Student: The target is the exoenzyme S synthesis regulatory protein ExsA: MIYALIDLRIKELLLLLAHGQQGASLLSVFRQLSNRQAERLQSFMENNYLKEWKLNEFAKEFGMGLTTFKELFSTIYNTSPRAWISERRIMYAHQLLINTDLSIVDISMEAGFSSQSYFTQSYRKRFGFTPSRARGDHDE

The starting nanobody, numbered sequentially, is: QLQLVESGGGLVQAGGSMRLSCAASGTVTNVVMGWHRQAPGKQRELVAKIIGSYTRYDDSVKGRFTISRDNTKNTVYLQMNSLKVEDTAVYYCAAQPATSDFPNYWGQGTQVTVSS

In silico complex, binder last:
């Protein structure tokens, strides 16, 4: 066997691997797969954040273990699942307040709060005013 | 990223009925969905909106129009009954995510024409 022929085959392989077109294609495929998984998690969370599930139940329903779910969630959302769910529930309650005539009690229940008292406290912490004020019931 | 496509518009006689559909490209389960309309030379105005199972209507369409949705199809409907000539407009589907105080996503619109 001629060393030059073997050496040429190795250089040929290295040039093919270094070809930017092949690297760009592979990166495009990986980016598409990552985007699909992010979209799948986002759709799953948008459909389910009001569910009466523990965090491990969210992970199971999405199809992975809790640790893996938390890592994926942090990568996509840059926050914990618990913090994200709490924020989305309070935002949903806000939308009910401004778009419906539901009582404050009914809104707290629809948004998954254990009590109206806790809801009112959480809402004020997030928005700086009470649910009644947001609706304009007692605005000056 | 959320795309909305209206269908079901067309020509109808006064007193008639028509159903509009709005297909969403993604989840609308907890999104405020609405129908707006714009008559020639007029500003776009809210017709109806829905969040969860809760609905609101402009006074001009109360009792005649019904907004509904099918979350399994990510589709919102507007059933329009007892149509009047003044209901003639382009009807737009709109979506307002929970994180926004106003609609961020709009369809292209569908023409509804009510003839006397």

Tutor: Every structure and effect here is predicted, and none is measured.

Student: Are the binder changes N30Y and I51L predicted to strengthen or weaken binding?

Tutor: Predicted to strengthen it, so this becomes the parent sequence. In CDR1, Y30 trades asparagine's hydrogen bond to the target's E46 backbone for broader packing against target E46, N47, Y49, L50 and Y92. In CDR2, L51 keeps isoleucine's target partners, Y92, Q95 and L96. The ring's wider reach may help, though neither change is tested alone.

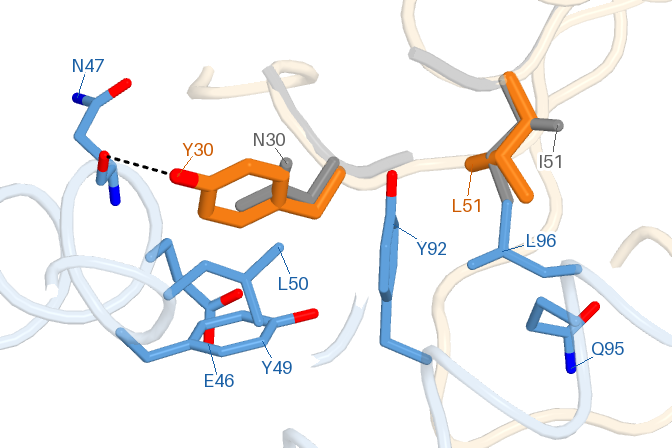
N30Y and I51L, with old side chains gray, new ones orange and target residues, including Y49 and Y92, blue. These views use one predicted model apiece and draw its polar contacts as dashes; the discussion ignores those that don't recur across predictions.

Student: How would you describe the impact of L51I, S53R and N104Q on binding?

Tutor: Strongly negative, most likely. Binder R53 gains a salt bridge to target E110, but the nanobody shifts: its I51 leaves target Y92 and L96, and its T27 leaves target E46 and N47. Binder position 104 makes no lasting contact either way. The responsible change is unclear.

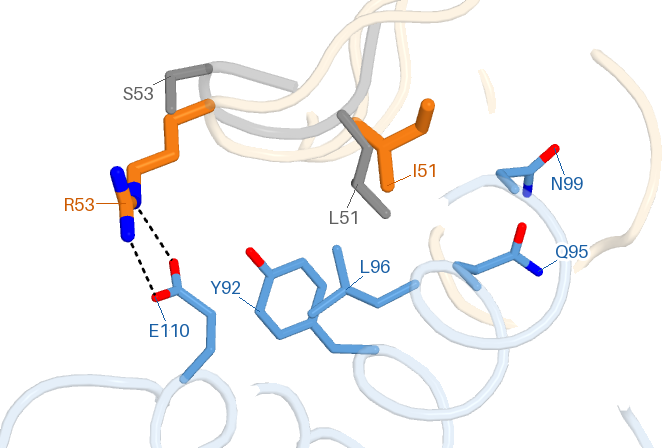
L51I and S53R with target Y92, Q95, L96 and E110.

Student: Gain, loss or no change from Y30K and R56Y?

Tutor: A large predicted loss, with no reliable placement of the binder. The changes remove the ring at binder position 30 and the salt bridge from binder R56 to target D101. Either could matter.

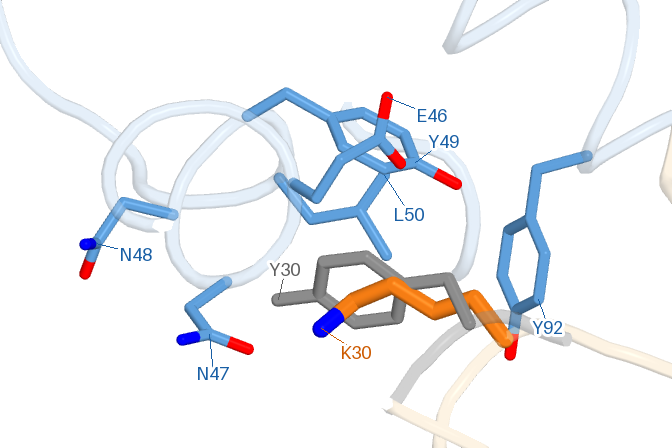
Y30K with target E46, Y49, L50 and Y92.

Student: If we swap in Y54R and Q96L, does the binder hold on any differently?

Tutor: Yes, it is predicted to hold far less well, and its position becomes uncertain. Binder Y54 lies against target L96, T100 and L102 and hydrogen-bonds to target E110. Arginine may suit that partly nonpolar patch poorly, and leucine cannot reproduce binder Q96's hydrogen bond to target Q95.

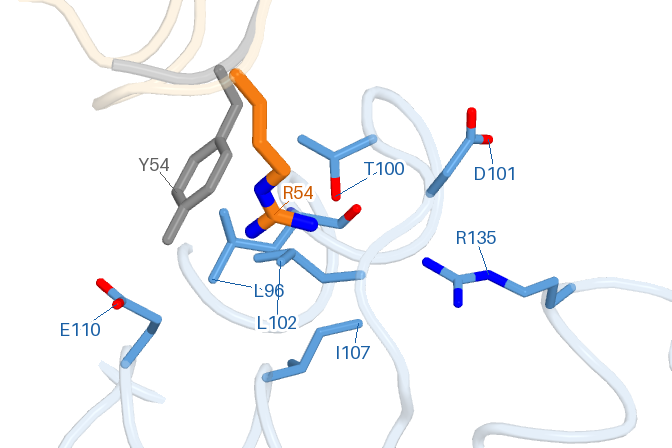
Y54R laid onto the parent's pose, with target L96, L102 and E110.

Student: Should L51I with Y54R strengthen or weaken binding?

Tutor: It is predicted to weaken it greatly, again without a dependable bound arrangement. Both positions touch target L96 in the parent sequence. Y54R is common to this step and the previous one, which casts suspicion on it without isolating it.

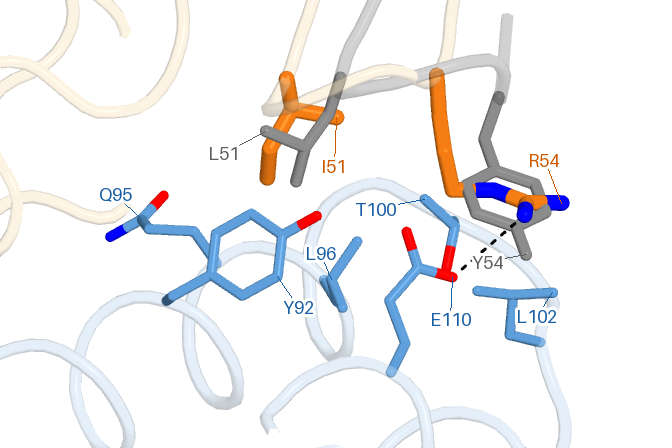
Y54R and L51I with target Y92, L96, L102 and E110.

Student: What is the impact of S53R and Y54G?

Tutor: Positive, most likely, and both enter the parent sequence. Where serine has no stable contact, binder R53 forms a salt bridge and a backbone hydrogen bond with target E110. G54 gives up most of tyrosine's packing, while binder T55 gains a backbone-to-backbone hydrogen bond with target D101. Glycine may let the loop settle closer.

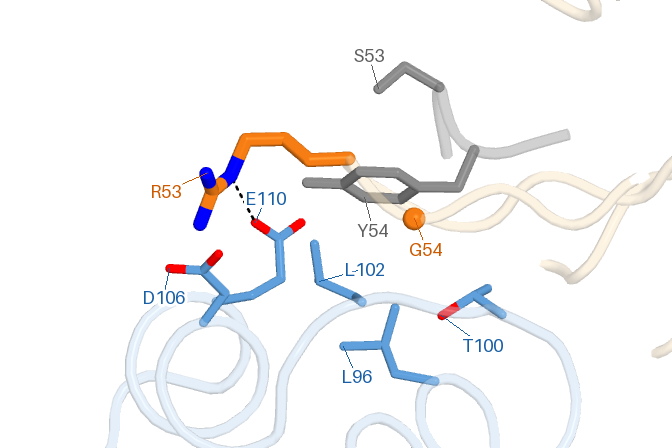
Y54G and S53R with target L96, L102, D106 and E110.

Student: Gain, loss or no change from T27P, G54Q and R56D?

Tutor: A large predicted loss, leaving no trustworthy pose. Aspartate replaces the binder arginine that pairs with target D101, so repulsion is plausible. Glutamine could also crowd CDR2, and proline could distort CDR1 beside target N47.

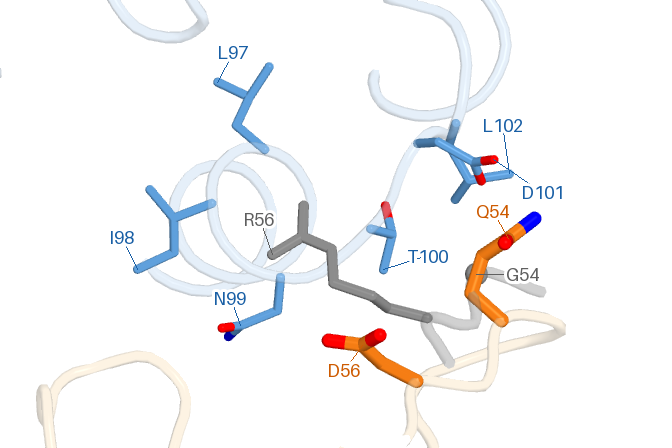
R56D and G54Q with target N99, T100, D101 and L102.

Student: With Y30F and R53G, does the binder hold on differently?

Tutor: Yes, it is expected to lose some hold. F30 retains much of tyrosine's packing but loses target E46 and N48. G53 keeps the backbone hydrogen bond to target E110 but has no side chain for the salt bridge. Both losses may contribute.

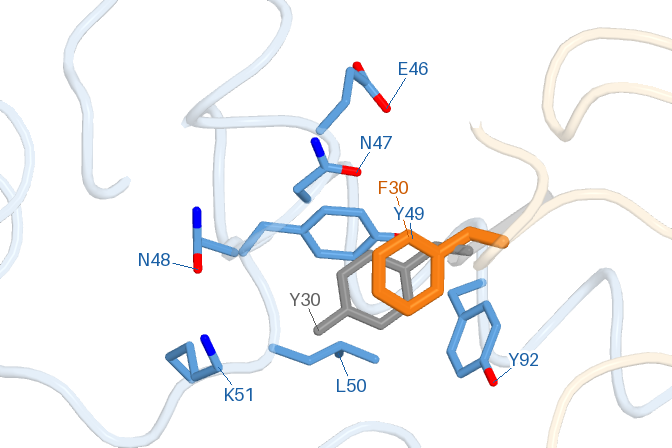
Y30F with target E46, N48, Y49 and Y92.

Student: Are L51D and S100E predicted to strengthen or weaken binding?

Tutor: Predicted to weaken it sharply, with no convincing placement. Binder L51 rests against target Y92, Q95 and L96, where burying a charge is probably costly. Binder S100 only grazes target Q95, though glutamate there may add to the harm.

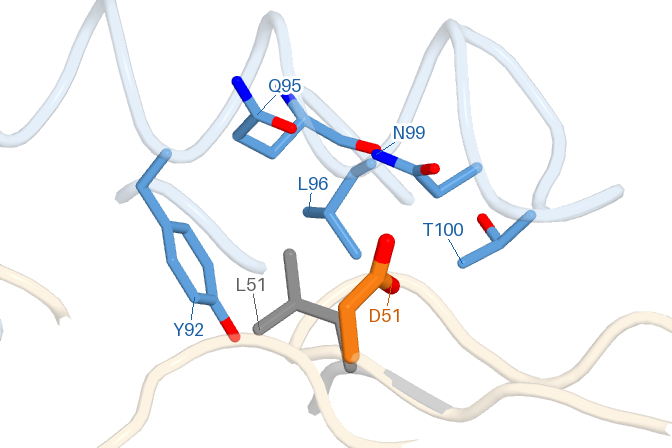
L51D laid onto the parent's pose, with target Y92, Q95 and L96.

Student: How would you describe the impact of Y30F and L51I?

Tutor: Strongly negative, most likely. F30 keeps none of tyrosine's stable contacts, and binder T27 loses target N47, although I51 extends its packing to target N99 and T100. CDR1 appears to loosen in this combination.

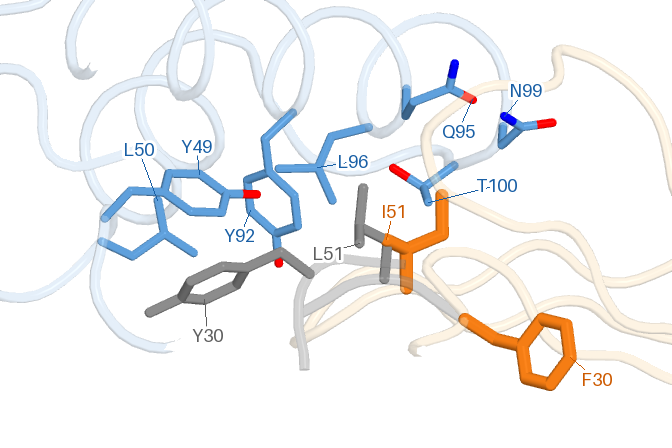
L51I and Y30F with target Y49, Y92, L96 and N99.

Student: Gain, loss or no change from V31Y, L51I and P103I?

Tutor: A predicted gain, and all three join the parent sequence. I51 meets target Y92, Q95 and L96 just as leucine does, and binder positions 31 and 103 have no persistent target contact before or after. The contacts don't explain this result.

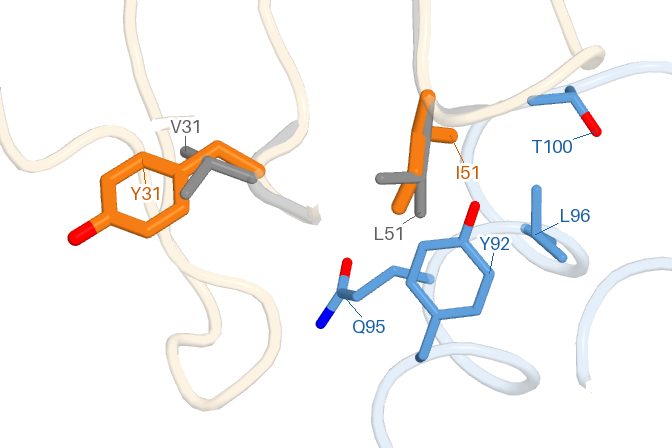
L51I and V31Y with target Y92, Q95, L96 and T100.

Student: If we swap in T27E, Y30F and I51V, does the hold change?

Tutor: Yes, the modelled hold weakens. E27 only brushes target N47, and F30 lacks the hydrogen bond that the parent's Y30 now makes to the target's L50 backbone. The smaller V51 leaves target Q95 and touches target T100. Binder R53 also loses some contact with target E110, so the cost may be spread out.

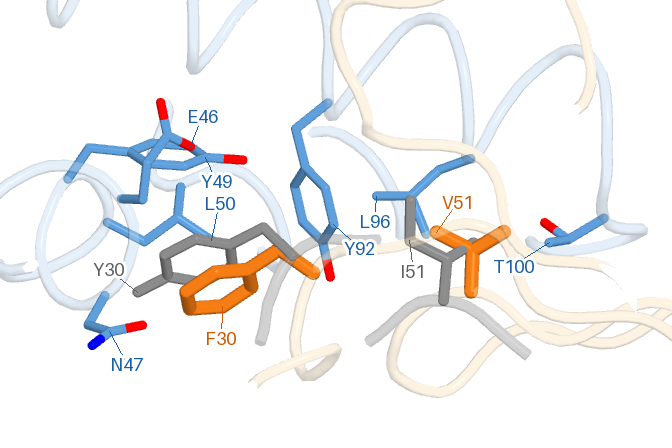
Y30F and I51V with target L50, Y92, L96 and T100.

Student: Should R56L, T99M and S100T strengthen or weaken binding?

Tutor: They are predicted to weaken it greatly, and the binder shifts. L56 still touches target N99 but loses arginine's salt bridge to target D101 and hydrogen bonds to the target's I98 and T100 backbone. In CDR3, M99 adds packing against target M91, and binder T100 keeps the backbone bond to target Q95. That makes R56L the likeliest cause.

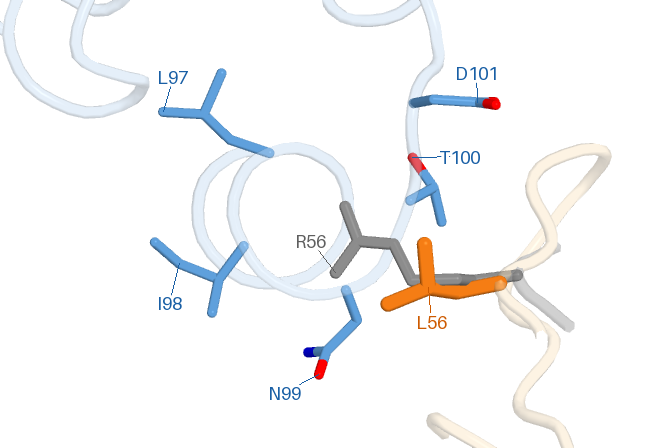
R56L with target I98, N99, T100 and D101.

Student: What is the impact of Y30F and I51F?

Tutor: Negative, most likely. F30 again lacks the hydrogen bond to target L50. F51 keeps isoleucine's partners, but binder V32 loses target Q95, perhaps displaced by the larger ring.

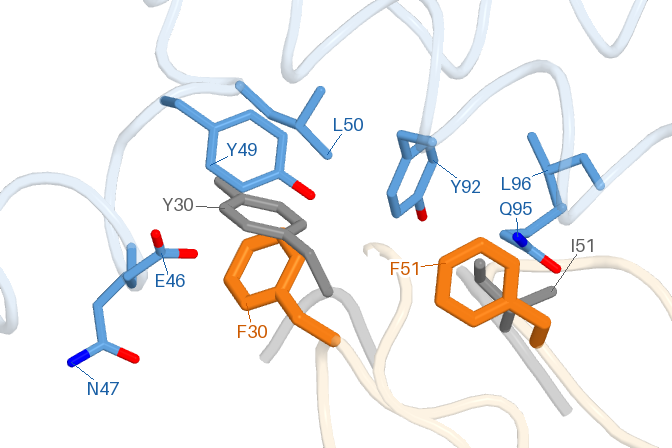
Y30F and I51F with target L50, Y92, Q95 and L96.

Student: Gain, loss or no change from Q96E and S100H?

Tutor: A large predicted loss. Both binder positions lose their hydrogen bonds to target Q95. H100 instead touches target M91 and hydrogen-bonds to target R126, and binder R53 gains a salt bridge to target D106, but these apparently cannot compensate.

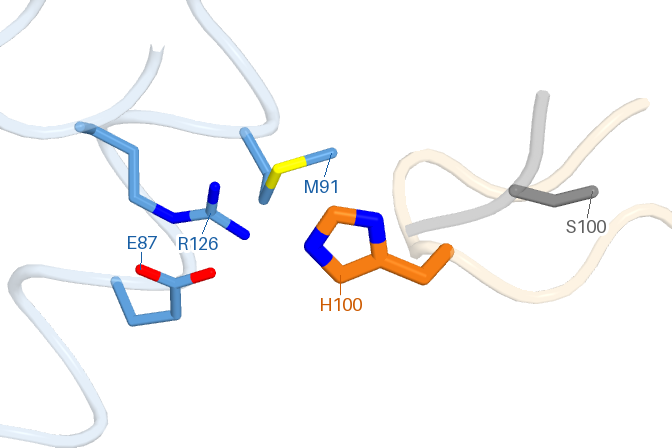
S100H with target E87, M91 and R126.

Student: Which design comes out best overall?

Tutor: The one carrying N30Y, V31Y, S53R, Y54G and P103I, with position 51 back to isoleucine. It is predicted to be far better than the start, with a confidently modelled interface: QLQLVESGGGLVQAGGSMRLSCAASGTVTYYVMGWHRQAPGKQRELVAKIIGRGTRYDDSVKGRFTISRDNTKNTVYLQMNSLKVEDTAVYYCAAQPATSDFINYWGQGTQVTVSS

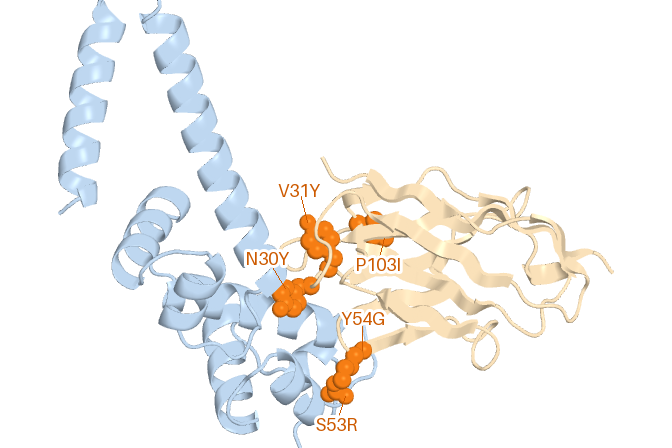
The final complex, with the target pale blue, the binder pale orange and side chains that differ from the start as orange spheres.

Student: What does this target want from a binder?

Tutor: The predictions favor tyrosine at binder position 30, covering target E46 through L50 and Y92, and isoleucine or leucine at 51, against target Y92 and L96. They favor arginines at binder positions 53 and 56, paired with target E110 and D101, alongside glycine at 54. They also favor keeping binder Q96 and S100 hydrogen-bonded to target Q95. Binder Y31 and I103 have no evident interface role.

Since every step combines changes, what to avoid is an inference: on the binder, phenylalanine or lysine at 30, a charge at 51, a long polar side chain at 54, and replacing R56 or Q96.